# Tuning a nanobody against a Ruminococcus DUF3781 protein

A phenylalanine sits on a helix of the target, with an isoleucine and two glutamates close by. This mix of oily and acidic side chains is where a 122-residue nanobody meets a DUF3781 domain-containing protein from Ruminococcus. All structures and binding effects here come from computer prediction, not from experiments.

Target sequence, possibly one domain of the protein: MKDNIELLKHIDELHTTDMGELRIARNTGCAPANAVEFCREIITDCDAVITRRGKNFYALCGGIEITVNASSFTIITAHKHRENIDN

Starting nanobody: QVQLQESGGGLVQAGGSLRLSCAAAGRLSSRGVVGWFRQAPGKEREFVGTMFLRSGIAYYADSVKGRFIISRDNAKNTVYLQMNSLKPEDTAVYYCAAAEKFSIDPSAYLYWGQGTQVTVSS

In silico complex, binder last:
């Protein structure tokens, strides 16, 4: 809940690097130019579960996980979420 | 409350193209999505792609990305699936579906069309 509020307060600051755009596009199938907006759509979805682990926020919604650096609000990656089958 | 109807299915040669339409009657949430799923005989329903209604940005399954394009008209009552470079393994019944939030899981989708058959011959 606190992590959700903190990330959303900075939603307009989200950005990524050229390499981040390519990585997100490769992982998700979206066009590289849409990488940041795709991630913003996921993070602002009302059912997104946002947690902080170490230096990063992790936003999970609809089978996709987005990793955002908590200091710079740089989107590090986005990928299809993989559950731990052994549990 | 929302009714969806697909059209545009048919028989097409491998390498060909086909455009499906999904007409919506009723109100779709501006924060929701319209997606496409498909089901081949003896298989589970498979996610194809979905589009955010607010932005028009789409997310695609790995098996179709680069070949299929989801779009809509400015009136926002019809969503399209442009299918290019079709392969025999794309043969399936194609369904459009609507949900109030993004998901790749068919169980999250509240409204479904009846489906349209796409057959790709080699």
């Amino acid at each position: 809940m606190k992590d959700n509020i903190e990330l959303l307060k900075h939603i307009d600051e989200l950005h990524t690097t050229d390499m981040g755009e390519l990585r997100i596009a490769r992982n998700t199938g979206c066009a590289p130019a849409n990488a940041v907006e795709f991630c913003r759509e996921i993070i602002t979805d009302c059912d997104a579960v946002i947690t902080r682990r170490g230096k990063n926020f992790y936003a999970l919604c609809g089978g996709i996980e987005i990793t955002v650096n908590a200091s710079s609000f740089t989107i590090i990656t986005a990928h299809k979420h993989r559950e731990n089958i052994d549990n | 409350q929302v009714q969806l109807q697909e059209s545009g299915g048919g028989l097409v040669q491998a390498g060909g193209s086909l455009r499906l339409s999904c007409a919506a009657a009723g109100r779709l949430s501006s924060r929701g999505v319209v997606g496409w799923f498909r089901q081949a005989p003896g298989k589970e329903r498979e996610f194809v792609g979905t589009m955010f209604l607010r932005s028009g940005i789409a997310y695609y399954a790995d098996s179709v990305k680069g070949r299929f394009i989801i779009s809509r008209d400015n009136a926002k009552n019809t969503v399209y699936l442009q299918m290019n470079s079709l392969k025999p393994e794309d043969t399936a019944v194609y369904y459009c579906a609507a949900a109030e939030k993004f998901s790749i899981d068919p169980s999250a989708y509240l409204y479904w069309g009846q489906g349209t058959q796409v057959t790709v011959s080699s």

Residues are numbered sequentially along each chain, without an antibody numbering scheme. Each round alters the template, meaning the best nanobody so far, and is compared with it.

Round 1. Q: The binder's Phe102, in CDR3, lies against target Ile42, Gly62 and Ile64, and its backbone hydrogen-bonds to Asp45. Is the Phe102→Tyr variant predicted to bind worse? A: Yes, worse. No reliable pose emerges, and the template stays. The added hydroxyl may be hard to accommodate on this largely nonpolar patch.

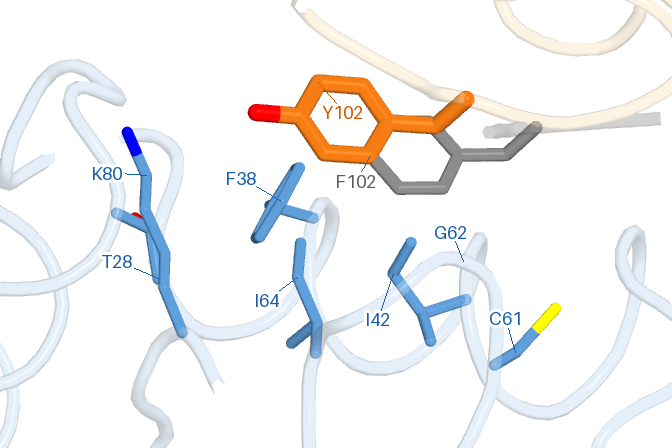
Phe102→Tyr near target Phe38, Ile42 and Ile64, with the old side chain gray, the new one orange and target residues blue. Dashes in these pictures mark polar contacts in a single prediction; the text follows the consensus of the predictions, so the two can differ.

Round 2. Q: Ala58, in the binder's CDR2, only grazes target Cys30. What is the call on Ala58→Arg: keep, cut or indifferent? A: Cut; predicted binding worsens. The complex has no dependable pose, which so faint an original contact does not explain.

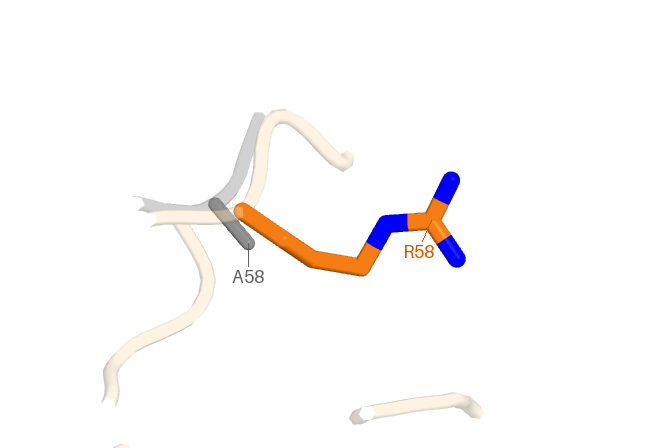
Ala58→Arg, with no target residue close enough to draw.

Round 3. Q: The binder's Arg54, in CDR2, forms salt bridges with target Glu37 and Glu41. Would swapping the template for Arg54→Glu improve our hit? A: No, it is predicted to be a lateral move, so the template stays. Glu54 finds no stable partner, and binder Phe52 loses touch with target Ile42. Since reversing the charge costs so little, those salt bridges probably contribute little.

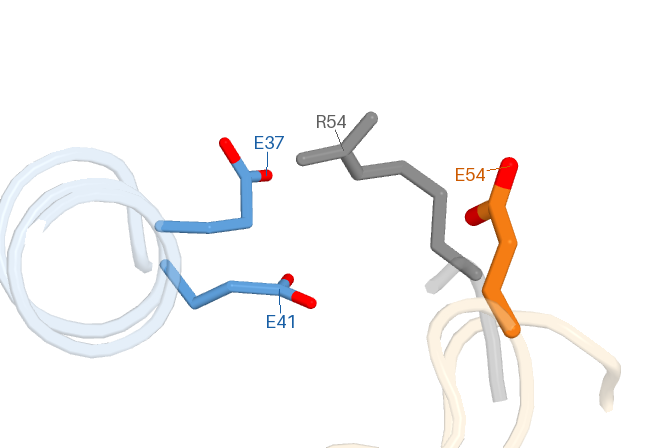
Arg54→Glu beside target Glu37 and Glu41.

Round 4. Q: The binder's Ile57, in CDR2, rests on target Asn34, Glu37 and Phe38. How would binding shift with Ile57→Glu? A: It is expected to weaken, and the substitution is dropped. The variant has no trustworthy pose. A carboxylate is probably a poor cover for the target's Phe38 and an unwelcome neighbor for its Glu37.

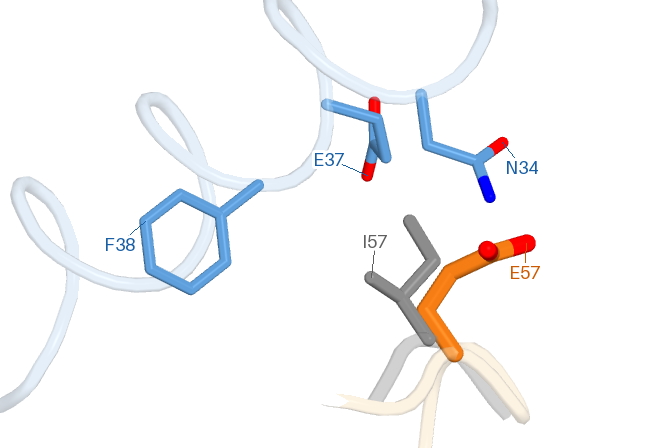
Ile57→Glu laid onto the earlier design's pose, by target Asn34, Glu37 and Phe38.

Round 5. Q: The binder's Phe102 still sits on target Ile42, Gly62 and Ile64. Is Phe102→Lys predicted to bind worse? A: No, better, and it becomes the template. Lys102 lies along target Glu41 and Ile42 and forms salt bridges with Glu41 and Asp45, while binder Lys101 lets go of target Asp47. Lysine likely suits this border between oily and acidic surface: its carbon chain covers the isoleucine and its charged tip reaches the carboxylates.

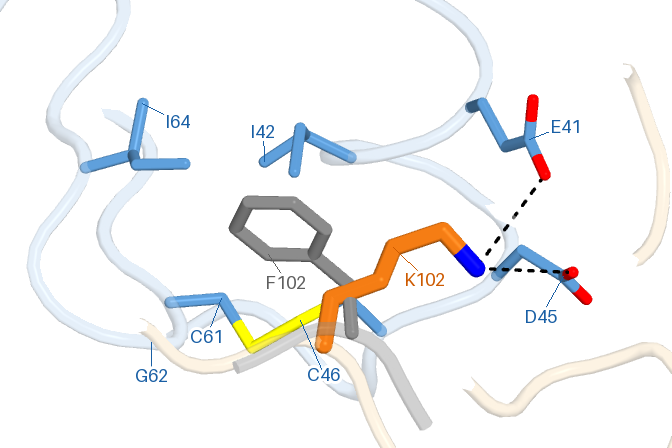
Phe102→Lys among target Glu41, Ile42, Asp45 and Ile64.

Round 6. Q: The binder's Ser55, in CDR2, hydrogen-bonds to target Glu41. Keep, cut or indifferent on Ser55→Tyr? A: Cut; predicted binding worsens sharply, with no convincing pose. Tyrosine also has a hydroxyl, but at the far end of a bulky ring, so it probably cannot make serine's close-range bond.

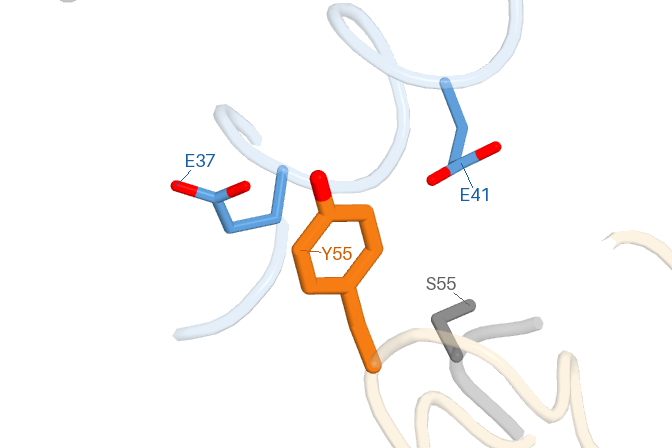
Ser55→Tyr next to target Glu37 and Glu41.

Round 7. Q: The binder's Ile57 covers target Asn34, Glu37 and Phe38, and its Ser103, in CDR3, brushes Gly62. Would Ile57→Val + Ser103→Asp improve on the template? A: No, the prediction is a setback, and neither is kept. Val57 retains the same partners, and Asp103 settles against target Gly62. Valine may fill the space less well, or the new charge may be costly; the pair cannot tell us which.

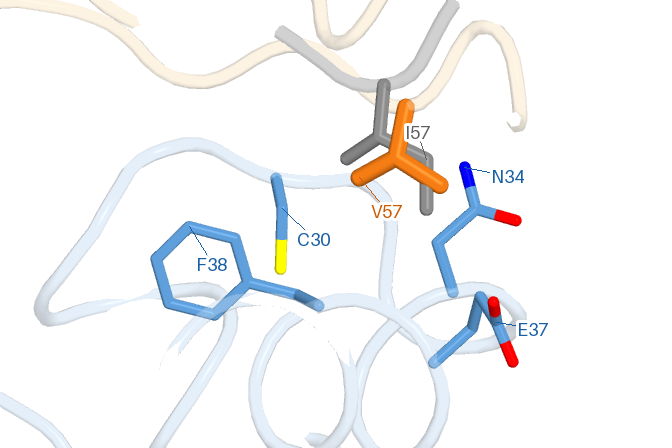
Ile57→Val by target Cys30, Asn34, Glu37 and Phe38.

Round 8. Q: The binder's Ser103 has only that light touch on target Gly62. How would binding shift with Ser103→Glu? A: It is predicted to stay about level, so serine remains. Glu103 leans on Gly62 but gains no charged partner. An acid appears tolerable here, which hints that valine was the problem in round 7, though aspartate and glutamate need not behave alike.

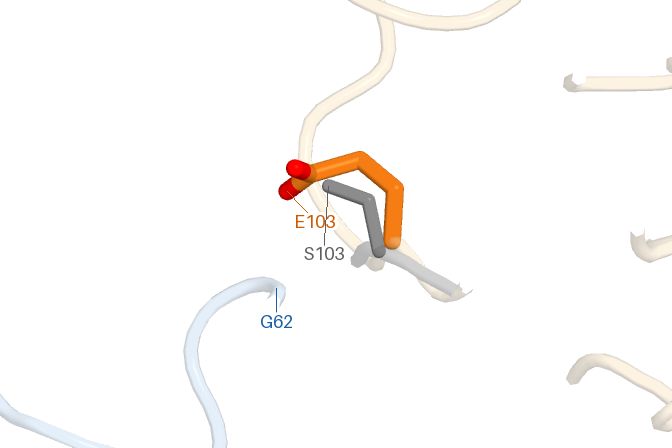
Ser103→Glu beside target Gly62.

Round 9. Q: The binder's Asp105, in CDR3, has no lasting contact with the target. Is Asp105→Asn predicted to bind worse? A: No, better, and it joins the template. Asn105 just reaches target Glu83, while binder Ile104 loses its backbone hydrogen bond to target Gly62. The gain plausibly comes from removing a negative charge near Glu83 while keeping the side chain's shape.

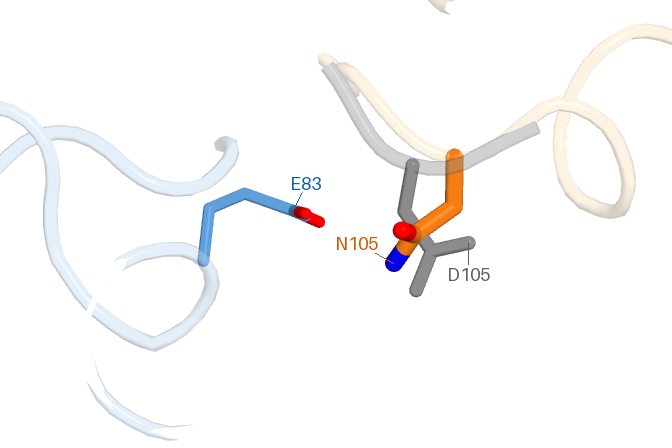
Asp105→Asn near target Glu83.

Round 10. Q: The binder's Ile57 still lies over target Asn34, Glu37 and Phe38. Keep, cut or indifferent on Ile57→Gln? A: Cut; predicted binding falls steeply, and no reliable pose is found. Glutamine is neutral, so charge alone seems not to explain round 4. The position probably needs isoleucine's nonpolar bulk against the target's aromatic ring.

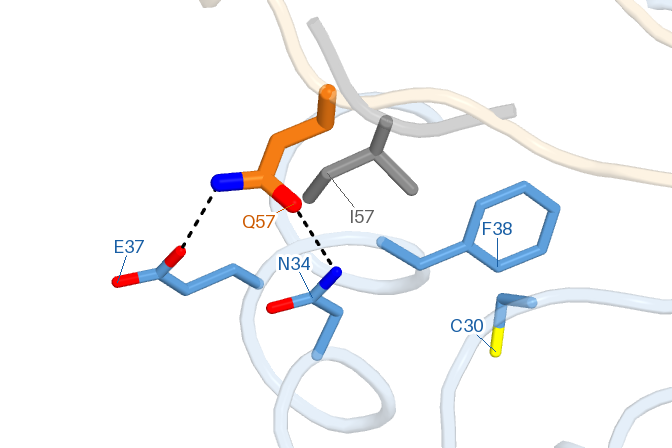
Ile57→Gln by target Cys30, Asn34, Glu37 and Phe38.

Round 11. Q: The binder's Phe52, in CDR2, presses on target Phe38, Glu41 and Ile42, while its Arg54 now only skims Glu41. Would Phe52→Met + Arg54→Lys improve our hit? A: Yes, an improvement is predicted, and both carry forward. Met52 keeps Phe38 and Glu41, and Lys54 rests on Glu41. Binder Ser103 and Ile104 close in on target Gly62 and Gly63, restoring the backbone bond, while binder Arg31 and Lys102 lose target Cys46 and Cys61, respectively. Flexible methionine may let CDR3 seat better, but neither substitution is tested alone.

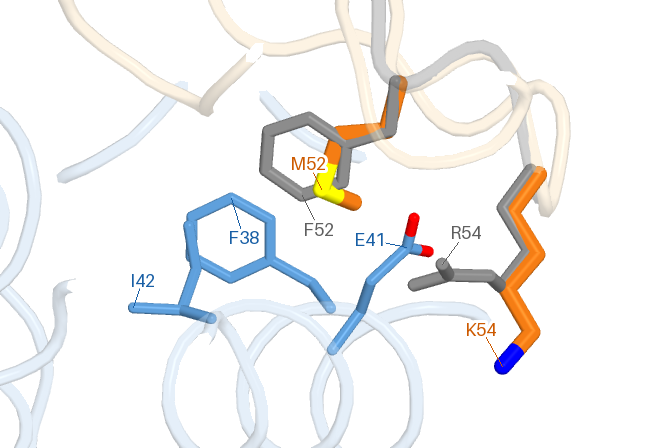
Phe52→Met + Arg54→Lys by target Phe38, Glu41 and Ile42.

Round 12. Q: The binder's Ala58 grazes target Cys30, and its Ser103 sits on Gly62. How would binding shift with Ala58→Gly + Ser103→Leu? A: It is expected to weaken greatly, so both are discarded. There is no dependable pose to inspect. Glycine could loosen the backbone between two contact residues, or branched leucine could crowd the target's loop.

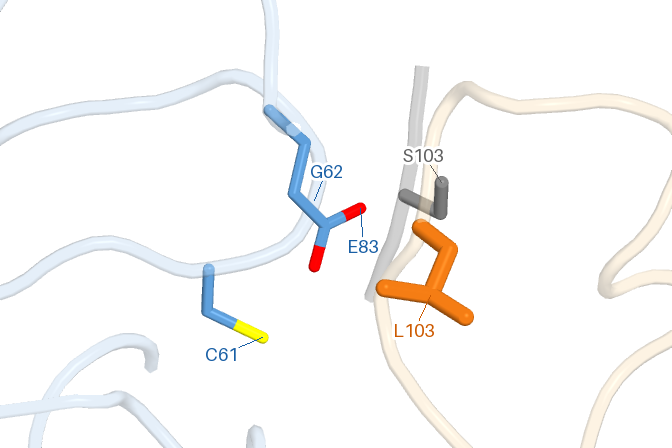
Ser103→Leu near target Cys61, Gly62 and Glu83.

Round 13. Q: The binder's Lys102 touches target Ile42 and pairs with Glu41, while its Ser107, in CDR3, has no steady partner. Is Lys102→Tyr + Ser107→Gly predicted to bind worse? A: Yes, much worse; the template stays. Tyr102 contacts target Phe38, Ile42, Gly62 and Ile64 but cannot form the salt bridge, and Gly107 has no partner either. Binder Arg31 gains target Asp45 and Met52 gains Ile42, while Tyr60 loses Lys80 and Ser103 loses Gly62. Giving up lysine is a likely cost, given rounds 1 and 5, though glycine may contribute.

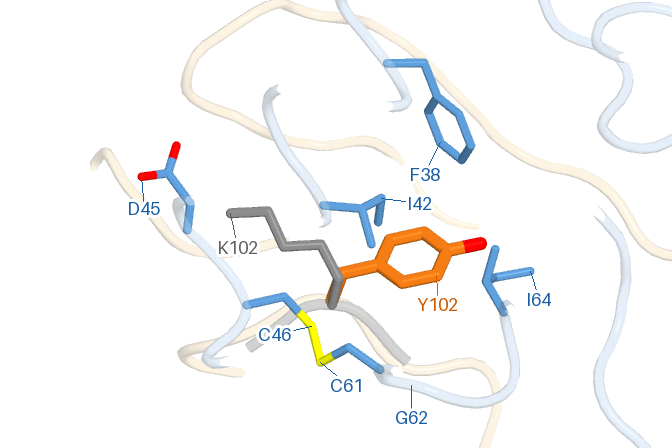
Lys102→Tyr among target Phe38, Ile42, Asp45 and Ile64.

Round 14. Q: The binder's Tyr59, in CDR2, lies on target Thr28, Phe38 and Ile64. Keep, cut or indifferent on Tyr59→Ile? A: Keep; predicted binding improves. Ile59 holds the same partners. Binder Ile104 now reaches target Ile64, Ser103 hydrogen-bonds to the Gly62 backbone, and Arg31 rests on Asp45. A smaller, wholly nonpolar side chain probably fits this oily patch more snugly and lets its neighbors approach.

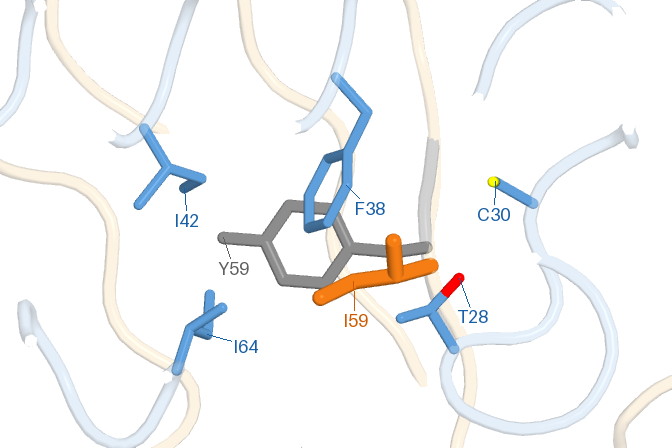
Tyr59→Ile against target Thr28, Phe38, Ile42 and Ile64.

Round 15. Q: The binder's Asn105 now rests on target Glu83. Would Asn105→Phe improve on the template? A: No, it is predicted to be a sideways step, and asparagine stays. Phe105 spreads across target Gly62, Gly63, Arg82 and Glu83, but covering this polar loop surface apparently earns little. Losing the original negative charge seems to matter more than size.

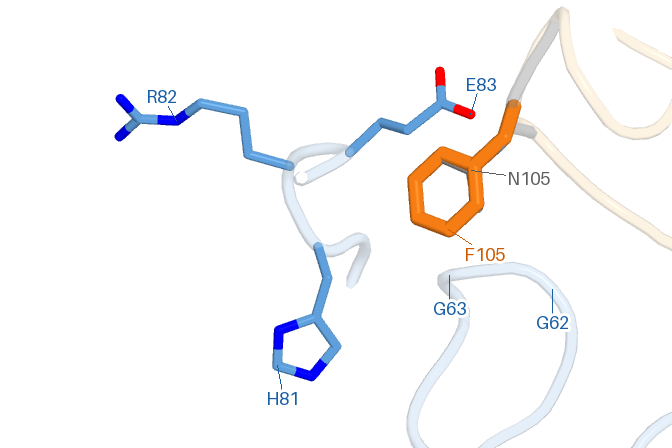
Asn105→Phe by target Gly62, Gly63, Arg82 and Glu83.

Round 16. Q: The binder's Ala58 brushes target Gly29 and Cys30. Its Ile104, in CDR3, bonds backbone to backbone with target Gly62 and touches Gly63, Ile64 and Lys80. How would binding shift with Ala58→Val + Ile104→Arg? A: It is predicted to weaken drastically, and neither is kept. No credible pose remains. Arginine would replace nonpolar contact with a positive charge near the target's Lys80, but valine may share the blame.

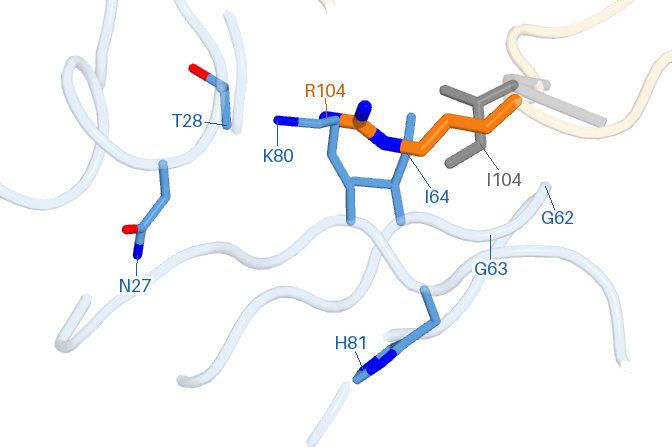
Ile104→Arg laid onto the earlier design's pose, near target Gly62, Ile64 and Lys80.

The best design is the round 14 template, carrying Phe52→Met + Arg54→Lys + Tyr59→Ile + Phe102→Lys + Asp105→Asn. It has a confidently modelled interface and is predicted to bind far better than the start.

Final nanobody: QVQLQESGGGLVQAGGSLRLSCAAAGRLSSRGVVGWFRQAPGKEREFVGTMMLKSGIAIYADSVKGRFIISRDNAKNTVYLQMNSLKPEDTAVYYCAAAEKKSINPSAYLYWGQGTQVTVSS

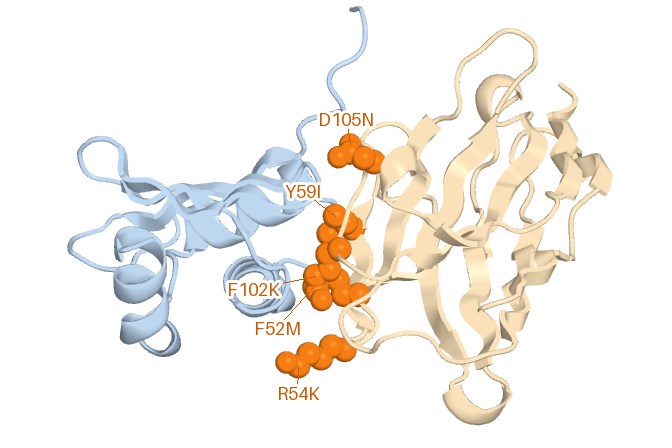
The final complex, with the target pale blue, the binder pale orange and side chains that differ from the start as orange spheres.

## What this target wants

The predictions favor nonpolar, non-aromatic side chains around the target's Phe38 and Ile64: isoleucine at binder positions 57, 59 and 104, and methionine at 52, which is tested only alongside Lys54.

Along the acidic edge, they favor binder Lys102 reaching target Glu41 and Asp45, and a small Ser55 bonding to Glu41. Binder Arg31 adds salt bridges to target Asp45 and Asp47, while charge at binder position 54 seems to matter little. In CDR3, Ser103 and Ile104 hold the target's Gly62 backbone, and position 105 does best uncharged beside target Glu83. The framework takes part too, with binder Tyr60, Asp62 and Lys65 meeting target Thr28, Lys80 and Arg26, respectively.

The predictions argue against polar side chains at binder position 57, tyrosine at 55 or 102, and aspartate at 105. Ala58 is also best left alone: every variant that replaces it fares worse, though only arginine is tested by itself.